# A nanobody against a RelE/ParE family toxin

The surface this nanobody covers is mostly helical, mixing hydrophobic side chains with acidic and basic ones. It belongs to a type II toxin-antitoxin system RelE/ParE family toxin from Synechococcales. Every structure and outcome here is computed, with nothing measured in a laboratory.

Target sequence: MDIRLLDAARDDLRNGWIFYERQLVGLGDRFLDAIEADVRFLSLYAGIHSKVDGFHRLLIRRFPFALYYLVEEERIDIYAILDCRRDPLLIRSRLQTDRPNP

Starting nanobody: EVQLLESGGGEVQPGGSLRLSCAASGFTFSQYIMSWYRQAPGKQREWVSVIWIIGFTKYAESVKGRFTISRDNAKNTLYLQMSSLRAEDTAVYYCTSSRRFSRLNPDTAEYWGQGTLVTVKP

Backbone model:
Amino acid sequence: MDIRLLDAARDDLRNGWIFYERQLVGLGDRFLDAIEADVRFLSLYAGIHSKVDGFHRLLIRRFPFALYYLVEEERIDIYAILDCRRDPLLIRSRLQTDRPNP
Amino acid sequence: EVQLLESGGGEVQPGGSLRLSCAASGFTFSQYIMSWYRQAPGKQREWVSVIWIIGFTKYAESVKGRFTISRDNAKNTLYLQMSSLRAEDTAVYYCTSSRRFSRLNPDTAEYWGQGTLVTVKP
């Protein structure tokens, strides 16, 4: 199953990388590796995660982030990768804005 | 039995373009982080670009905006599209694969190709 990182989610990863790299050189790369470690199982288990605001949510084990995705036939579309500690209203607003039309 | 075979190198004029390819075999390509490194004569090997399996990319500052890394998992092939080439880009370009990536430690690269020469002539 193919994985597609939408533009907003790509920006989320870039911003997360910058945030951790500023704390410790090399930590940004570790953040990306942690995201990939959990995403690796999406091709096996995509769609089993419960939905939040219309998106499946995958909680990242080693960093306080959640990944939000939808399954489109044989493709996984990643819409957002957001810090779980952020204001829930900001997270919801982000997901409602990125939501594809029904 | 792992192989990384670079191709597409050659001579170009300043401002020209080249597309490098790296054909991979002997491992599950879609599960590996792929990178490009280069080494100019008499210089230290330097990182150029990386692409993670989720498609996130990063570039060395010296090539940002001019080079584009991409991968085709169906063809087990990594690409580097180079444009606006300059004399400083003259180097042997190497394809690498790894399960983890660190810009700070090239020893995280598990496999290396033989390299392809790019020469930018005046």
């Amino acid at each position: 199953m193919d994985i597609r990182l939408l533009d907003a989610a790509r920006d989320d990863l870039r911003n997360g990388w910058i945030f951790y790299e500023r704390q410790l050189v090399g930590l940004g790369d570790r953040f990306l590796d942690a995201i990939e470690a959990d995403v690796r199982f999406l091709s096996l288990y995509a769609g089993i995660h419960s939905k939040v605001d219309g998106f499946h949510r995958l909680l990242i084990r080693r960093f306080p982030f959640a990944l939000y995705y939808l399954v489109e036939e044989e493709r996984i579309d990643i819409y957002a990768i957001l810090d779980c500690r952020r204001d829930p209203l900001l997270i919801r607003s982000r997901l409602q804005t990125d939501r594809p039309n029904p | 039995e792992v192989q990384l075979l670079e191709s597409g190198g050659g001579e170009v004029q300043p401002g020209g373009s080249l597309r490098l390819s790296c054909a991979a075999s002997g491992f599950t390509f879609s599960q590996y982080i792929m990178s490009w490194y280069r080494q100019a004569p008499g210089k230290q090997r330097e990182w150029v670009s990386v692409i993670w399996i989720i498609g996130f990319t990063k570039y060395a500052e010296s090539v940002k905006g001019r080079f584009t890394i991409s991968r085709d998992n169906a063809k087990n092939t990594l690409y580097l599209q180079m444009s606006s080439l300059r004399a400083e880009d003259t180097a042997v370009y190497y394809c690498t694969s790894s399960r983890r990536f660190s810009r700070l430690n090239p020893d995280t690269a598990e496999y290396w190709g033989q390299g392809t020469l790019v020469t930018v002539k005046p």

Numbering runs sequentially along each chain, without an antibody scheme. At the start, the binder's CDR2 loop lies across target Leu13, Leu32 and Glu36, while CDR3 reaches target Glu21, Val25 and Asp29. Each mutant is made from, and compared with, the current lead, initially the starting design.

## The CDR2 and CDR3 footprint

F56M replaces a CDR2 ring that rests against target Arg10, Leu13, Arg14 and Leu32. Predicted binding by the mutant resembles that of the current lead, which stays. Its pose is uncertain, but methionine may supply comparable hydrophobic bulk.

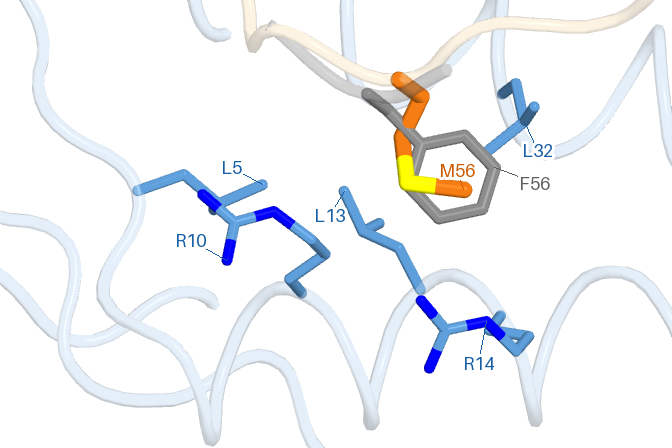
F56M near target Leu5, Arg10, Leu13, Arg14 and Leu32, with the old side chain gray, the new one orange and target residues blue. Only one of the repeated predictions is pictured each time, with dashes for its possible hydrogen bonds; some don't hold up in repeat predictions, and the text doesn't count them.

W52K removes a CDR2 tryptophan that touches target Leu32 and Glu36 and hydrogen-bonds to Asp33. With lysine in place, the binder is predicted to underperform the current lead. No reliable pose emerges; perhaps a slender amine cannot replace a broad, flat group.

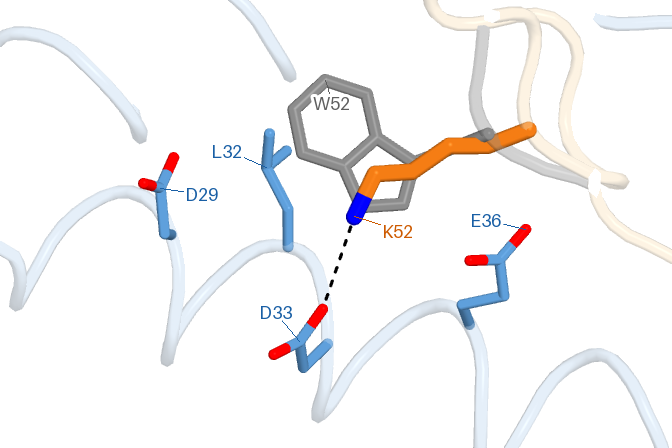
W52K beside target Leu32, Asp33 and Glu36.

I53L alters a CDR2 residue that leans on target Glu36 and hydrogen-bonds to it through the backbone. Modelled engagement of the target persists about unchanged. The new contacts are uncertain, though leucine's similar size may explain the tolerance.

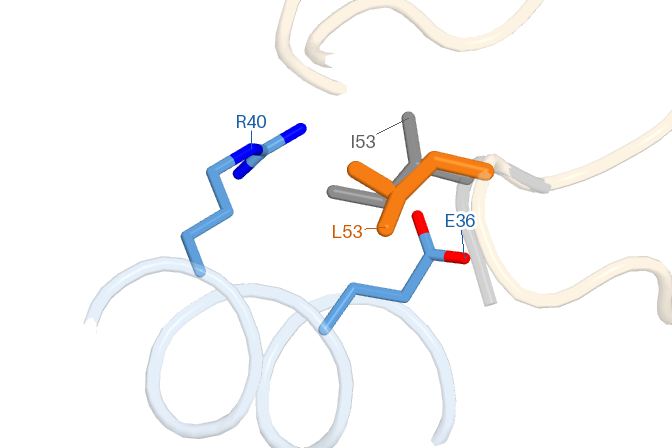
I53L with target Glu36 and Arg40.

R103K changes a CDR3 arginine that forms a salt bridge with target Glu21 and a backbone hydrogen bond with Asp29. The substitution pushes predicted binding essentially nowhere. The pose is unresolved, but keeping the positive charge plausibly suffices.

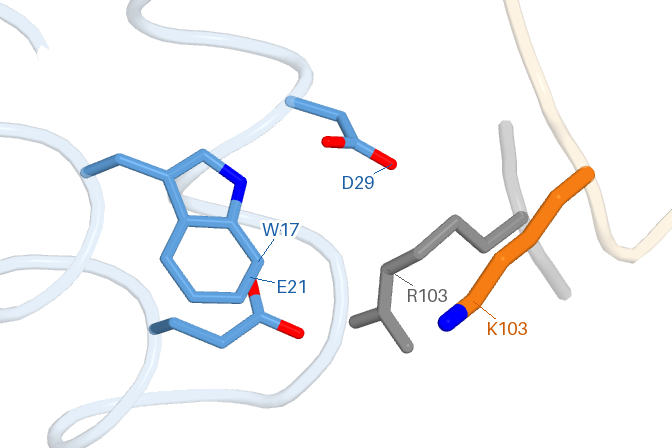
R103K near target Trp17, Glu21 and Asp29.

F56Y adds a hydroxyl to the CDR2 ring lying against target Arg10, Leu13, Arg14 and Leu32. The prediction, in short: likely better binding. Tyr56 keeps those contacts and also reaches target Leu5, suggesting that it fills the site more completely. This mutant becomes the current lead.

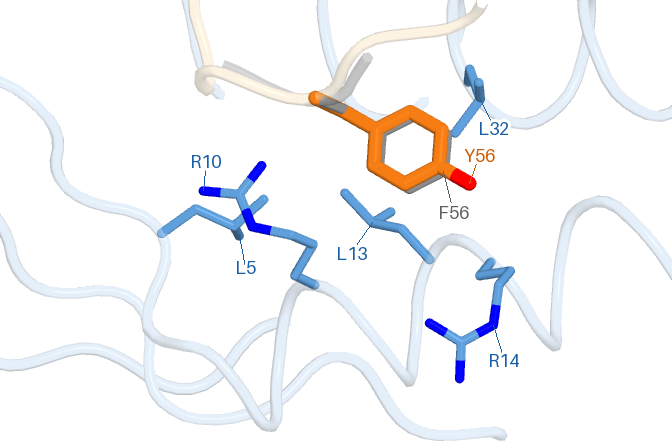
F56Y among target Leu5, Arg10, Leu13, Arg14 and Leu32.

F101N removes a CDR3 ring from a residue that makes a backbone hydrogen bond with target Asp33. Computed binding is much like that of the current lead, so Phe101 stays. Asn101 hydrogen-bonds to target Asp29 instead, while binder Arg103 loses its backbone bond to that aspartate. The gain and losses may cancel.

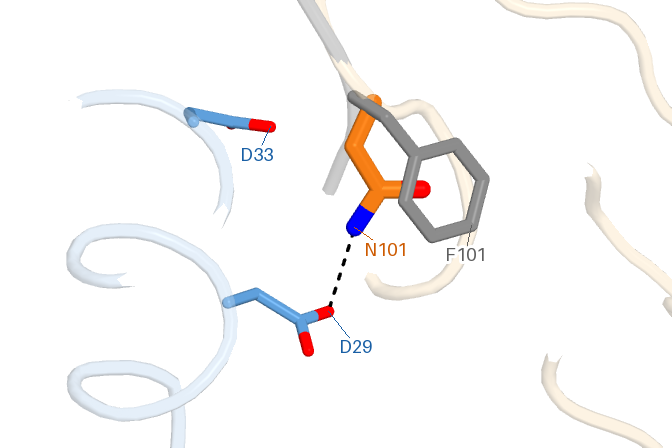
F101N beside target Asp29 and Asp33.

## The target from Glu21 to Arg40

I53M puts a longer, unbranched chain in CDR2. In the current lead, Ile53 touches target Arg40 as well as Glu36, its backbone partner. With methionine in place, the binder is expected to fall short of that lead. The pose is uncertain; extra length and flexibility may fit poorly here.

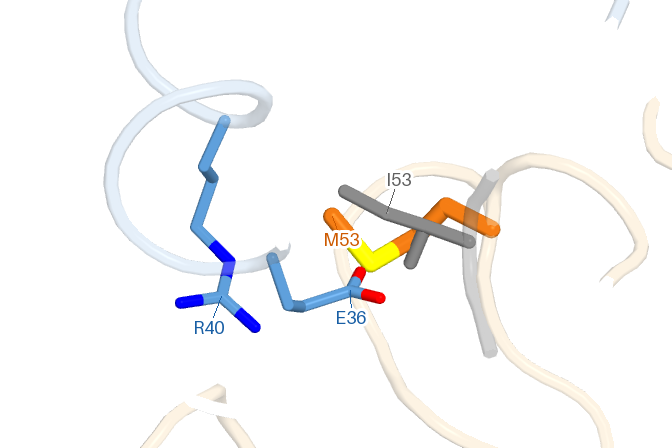
I53M laid onto the earlier design's pose, with target Glu36 and Arg40.

I54T makes a CDR2 residue touching target Val39 smaller and more polar. Predicted engagement wanes sharply. The mutant cannot be placed reliably, but a hydroxyl is probably a poor replacement for hydrocarbon against this nonpolar patch.

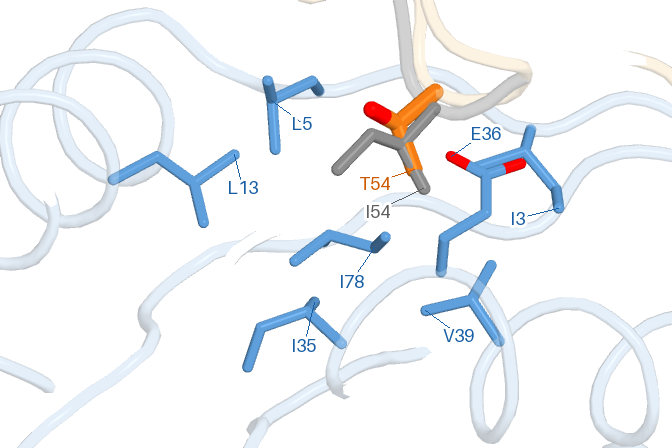
I54T overlaid on the earlier design's pose, near target Ile3, Leu13, Glu36, Val39 and Ile78.

F101Y adds a hydroxyl to the CDR3 residue that has a backbone bond with target Asp33. This pushes computed binding downward. With no dependable pose, the contacts do not explain why tyrosine is disfavored where asparagine is tolerated.

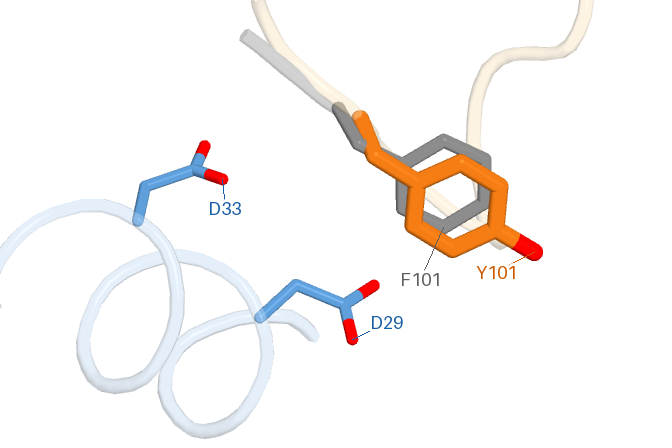
F101Y with target Asp29 and Asp33.

R103L removes the CDR3 charge that, in the current lead, pairs with target Glu21 and Asp29. The short forecast: likely worse binding. The new contacts are unclear, but since lysine is tolerated, these acidic residues seem to favor a positive partner.

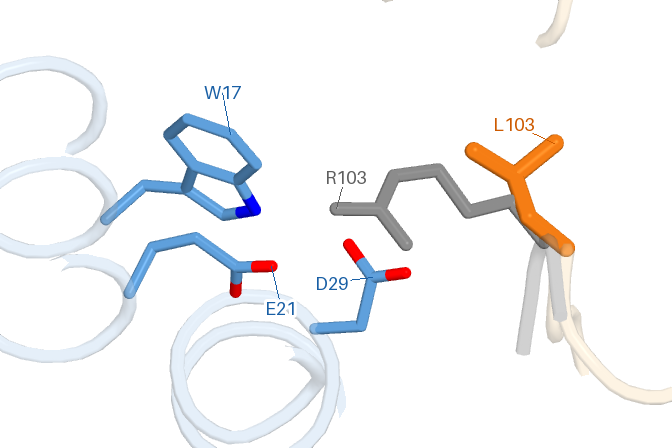
R103L near target Trp17, Glu21 and Asp29.

I53T puts a small polar residue where the CDR2 isoleucine meets target Glu36 and Arg40. Predicted binding resembles that of the current lead, which is kept. Thr53 retains the backbone bond and adds a side-chain hydrogen bond to target Glu36, but loses touch with Arg40, possibly an even trade.

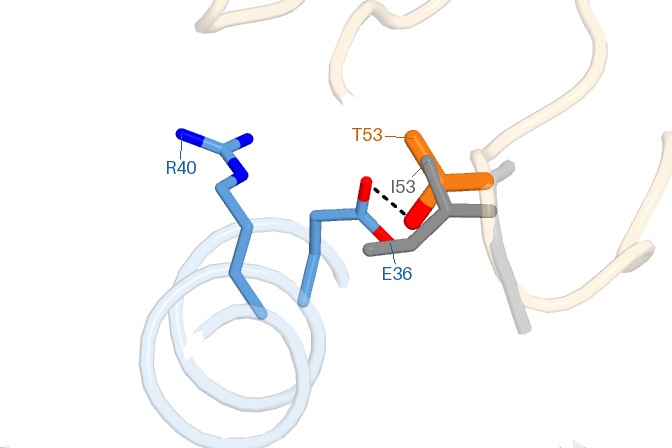
I53T beside target Glu36 and Arg40.

R99N neutralizes a CDR3 arginine that makes a backbone hydrogen bond with target Arg40, their like charges lying close together. With asparagine in place, the binder is predicted to underperform the current lead badly. No trustworthy pose explains this. Relieving repulsion would ordinarily help, so Arg99 may have another role, such as shaping the loop.

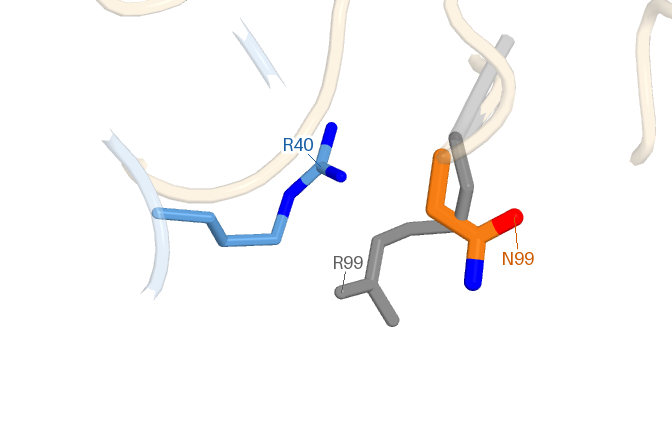
R99N laid onto the earlier design's pose, with target Arg40.

I53R places a long, positive side chain at the CDR2 contact with target Glu36 and Arg40. Modelled engagement wanes, and the pose is uncertain. Repulsion from target Arg40 is possible, but length would better account for the series: leucine and threonine are tolerated, whereas methionine and arginine are not.

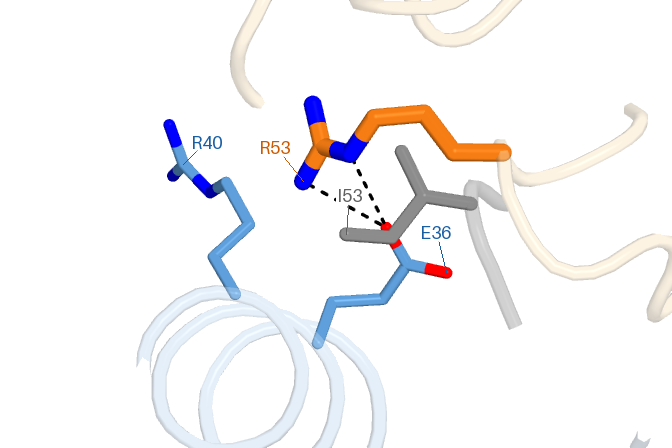
I53R near target Glu36 and Arg40.

I33Y enlarges the binder's Ile33, a CDR1 residue resting against target Glu36. The substitution pushes predicted binding steeply downward. Its geometry is unresolved, though the ring may crowd the interface.

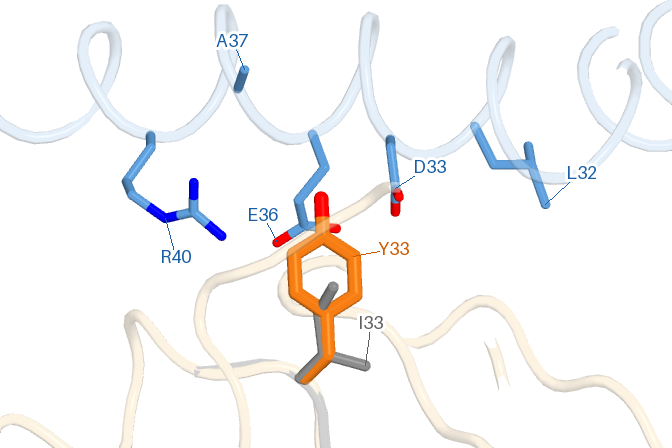
I33Y overlaid on the earlier design's pose, with target Asp33, Glu36, Ala37 and Arg40.

## Around target Trp17, Leu32 and Asp33

K58Q replaces a CDR2 lysine lying against target Trp17 with a shorter, neutral amide. The prediction, in brief: likely much better binding. Gln58 only grazes target Trp17 and Leu32, but its neighbors shift. Binder Ile54 gains contact with target Glu36 and Ile78, and binder Trp52 trades its hydrogen bond to target Asp33 for packing. Binder Ile33 loses touch with target Glu36. The benefit may therefore be indirect, with the loop settling differently once lysine is gone. The current lead now carries F56Y+K58Q.

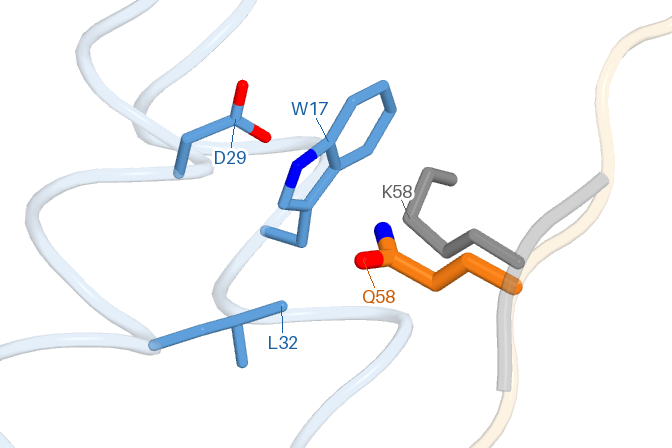
K58Q near target Trp17, Asp29 and Leu32.

W52R exchanges the CDR2 tryptophan, now against target Leu32, Asp33 and Glu36, for arginine. Predicted binding surpasses that of the current lead. Arg52 still touches target Leu32 and Glu36 and forms salt bridges with Asp33 and Glu36. Meanwhile, binder Arg100 loses its salt bridge to target Asp33, and binder Ile54 its contact with target Ile78. Arginine's flat, charged end may combine packing and ion pairing as lysine cannot, although lysine was tried in a different background. W52R joins the current lead.

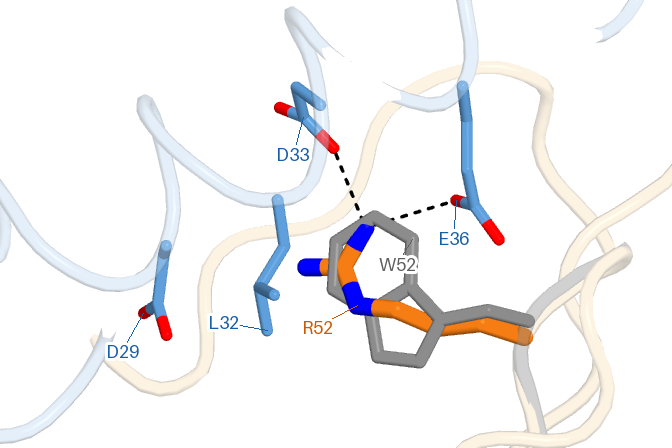
W52R beside target Leu32, Asp33 and Glu36.

R52Y puts a phenol ring in place of the arginine bridging target Asp33 and Glu36. With it, the binder is expected to fall far behind the current lead. Tyr52 touches target Leu32 and Glu36, but the salt bridges vanish, which is probably the main cost. Binder Ile54 also gains contact with target Leu5, while binder Arg100 loses contact with target Asp33.

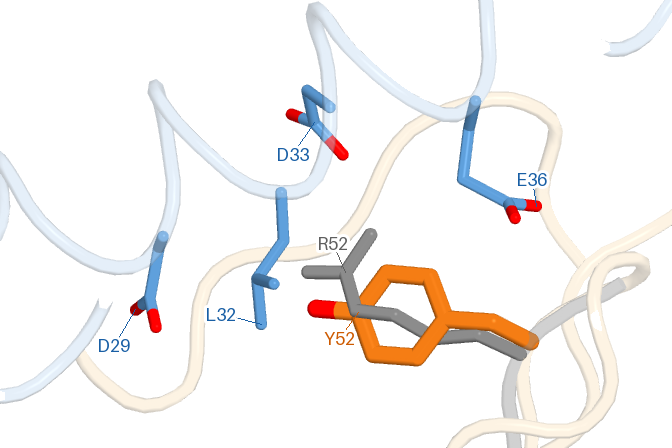
R52Y with target Leu32, Asp33 and Glu36.

R52F replaces the same bridging arginine with a wholly nonpolar ring. Computed engagement wanes greatly. Phe52 keeps the packing against target Leu32 and Glu36, and binder Phe101 gains contact with target Asp29. Again, packing apparently cannot make up for the lost salt bridges.

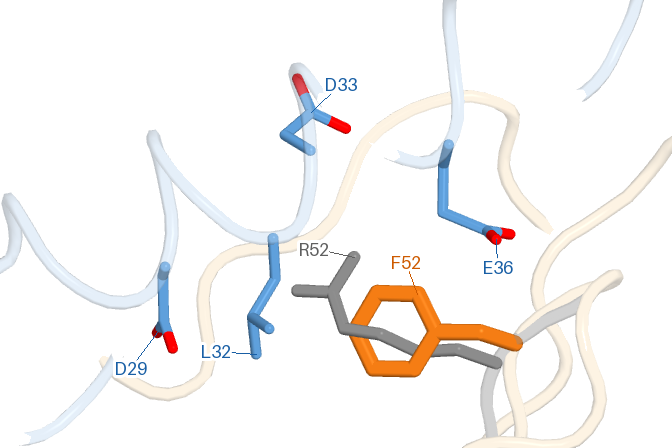
R52F near target Leu32, Asp33 and Glu36.

R100F swaps a CDR3 arginine resting against target Asp33 for an aromatic residue. This pushes predicted binding far downward. Phe100 hardly reaches that aspartate. Binder Arg52 gains a salt bridge with target Asp29, but binder Tyr56 parts from target Arg10, and binder Ile54 and Phe101 lose their backbone bonds to target Glu36 and Asp33, respectively. Arg100 may thus help seat both loops.

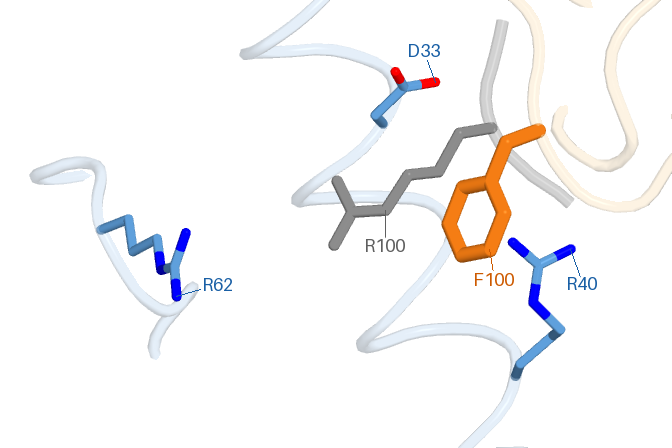
R100F with target Asp33, Arg40 and Arg62.

## The whole interface

The best design carries W52R+F56Y+K58Q. Its interface is confidently modelled, and it is predicted to bind far better than the starting nanobody.

Final sequence: EVQLLESGGGEVQPGGSLRLSCAASGFTFSQYIMSWYRQAPGKQREWVSVIRIIGYTQYAESVKGRFTISRDNAKNTLYLQMSSLRAEDTAVYYCTSSRRFSRLNPDTAEYWGQGTLVTVKP

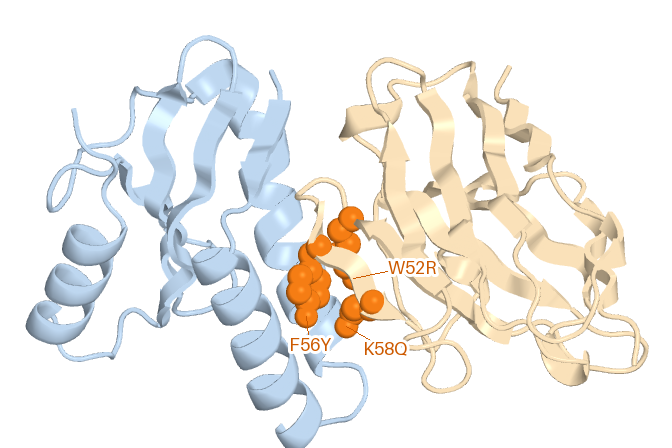
The final complex, with the target pale blue, the binder pale orange and side chains that differ from the start as orange spheres.

The predictions favor a CDR2 that matches both the acidic and the hydrophobic parts of this surface. Binder position 52 does best with arginine, paired with target Asp33 and Glu36. Position 54 favors hydrophobic isoleucine against target Ile3, Leu13 and Val39, and position 56 a tyrosine that reaches target Leu5. The binder also fares better with a compact residue at 53 and with glutamine rather than lysine at 58.

In CDR3, the predictions favor keeping Arg99 and Arg100, along with a positive residue at 103 facing target Glu21 and Asp29. The binder substitutions they advise against are long side chains at 53, threonine at 54, tyrosine at 33 or 101, and neutral replacements for the arginines at 52, 99, 100 and 103.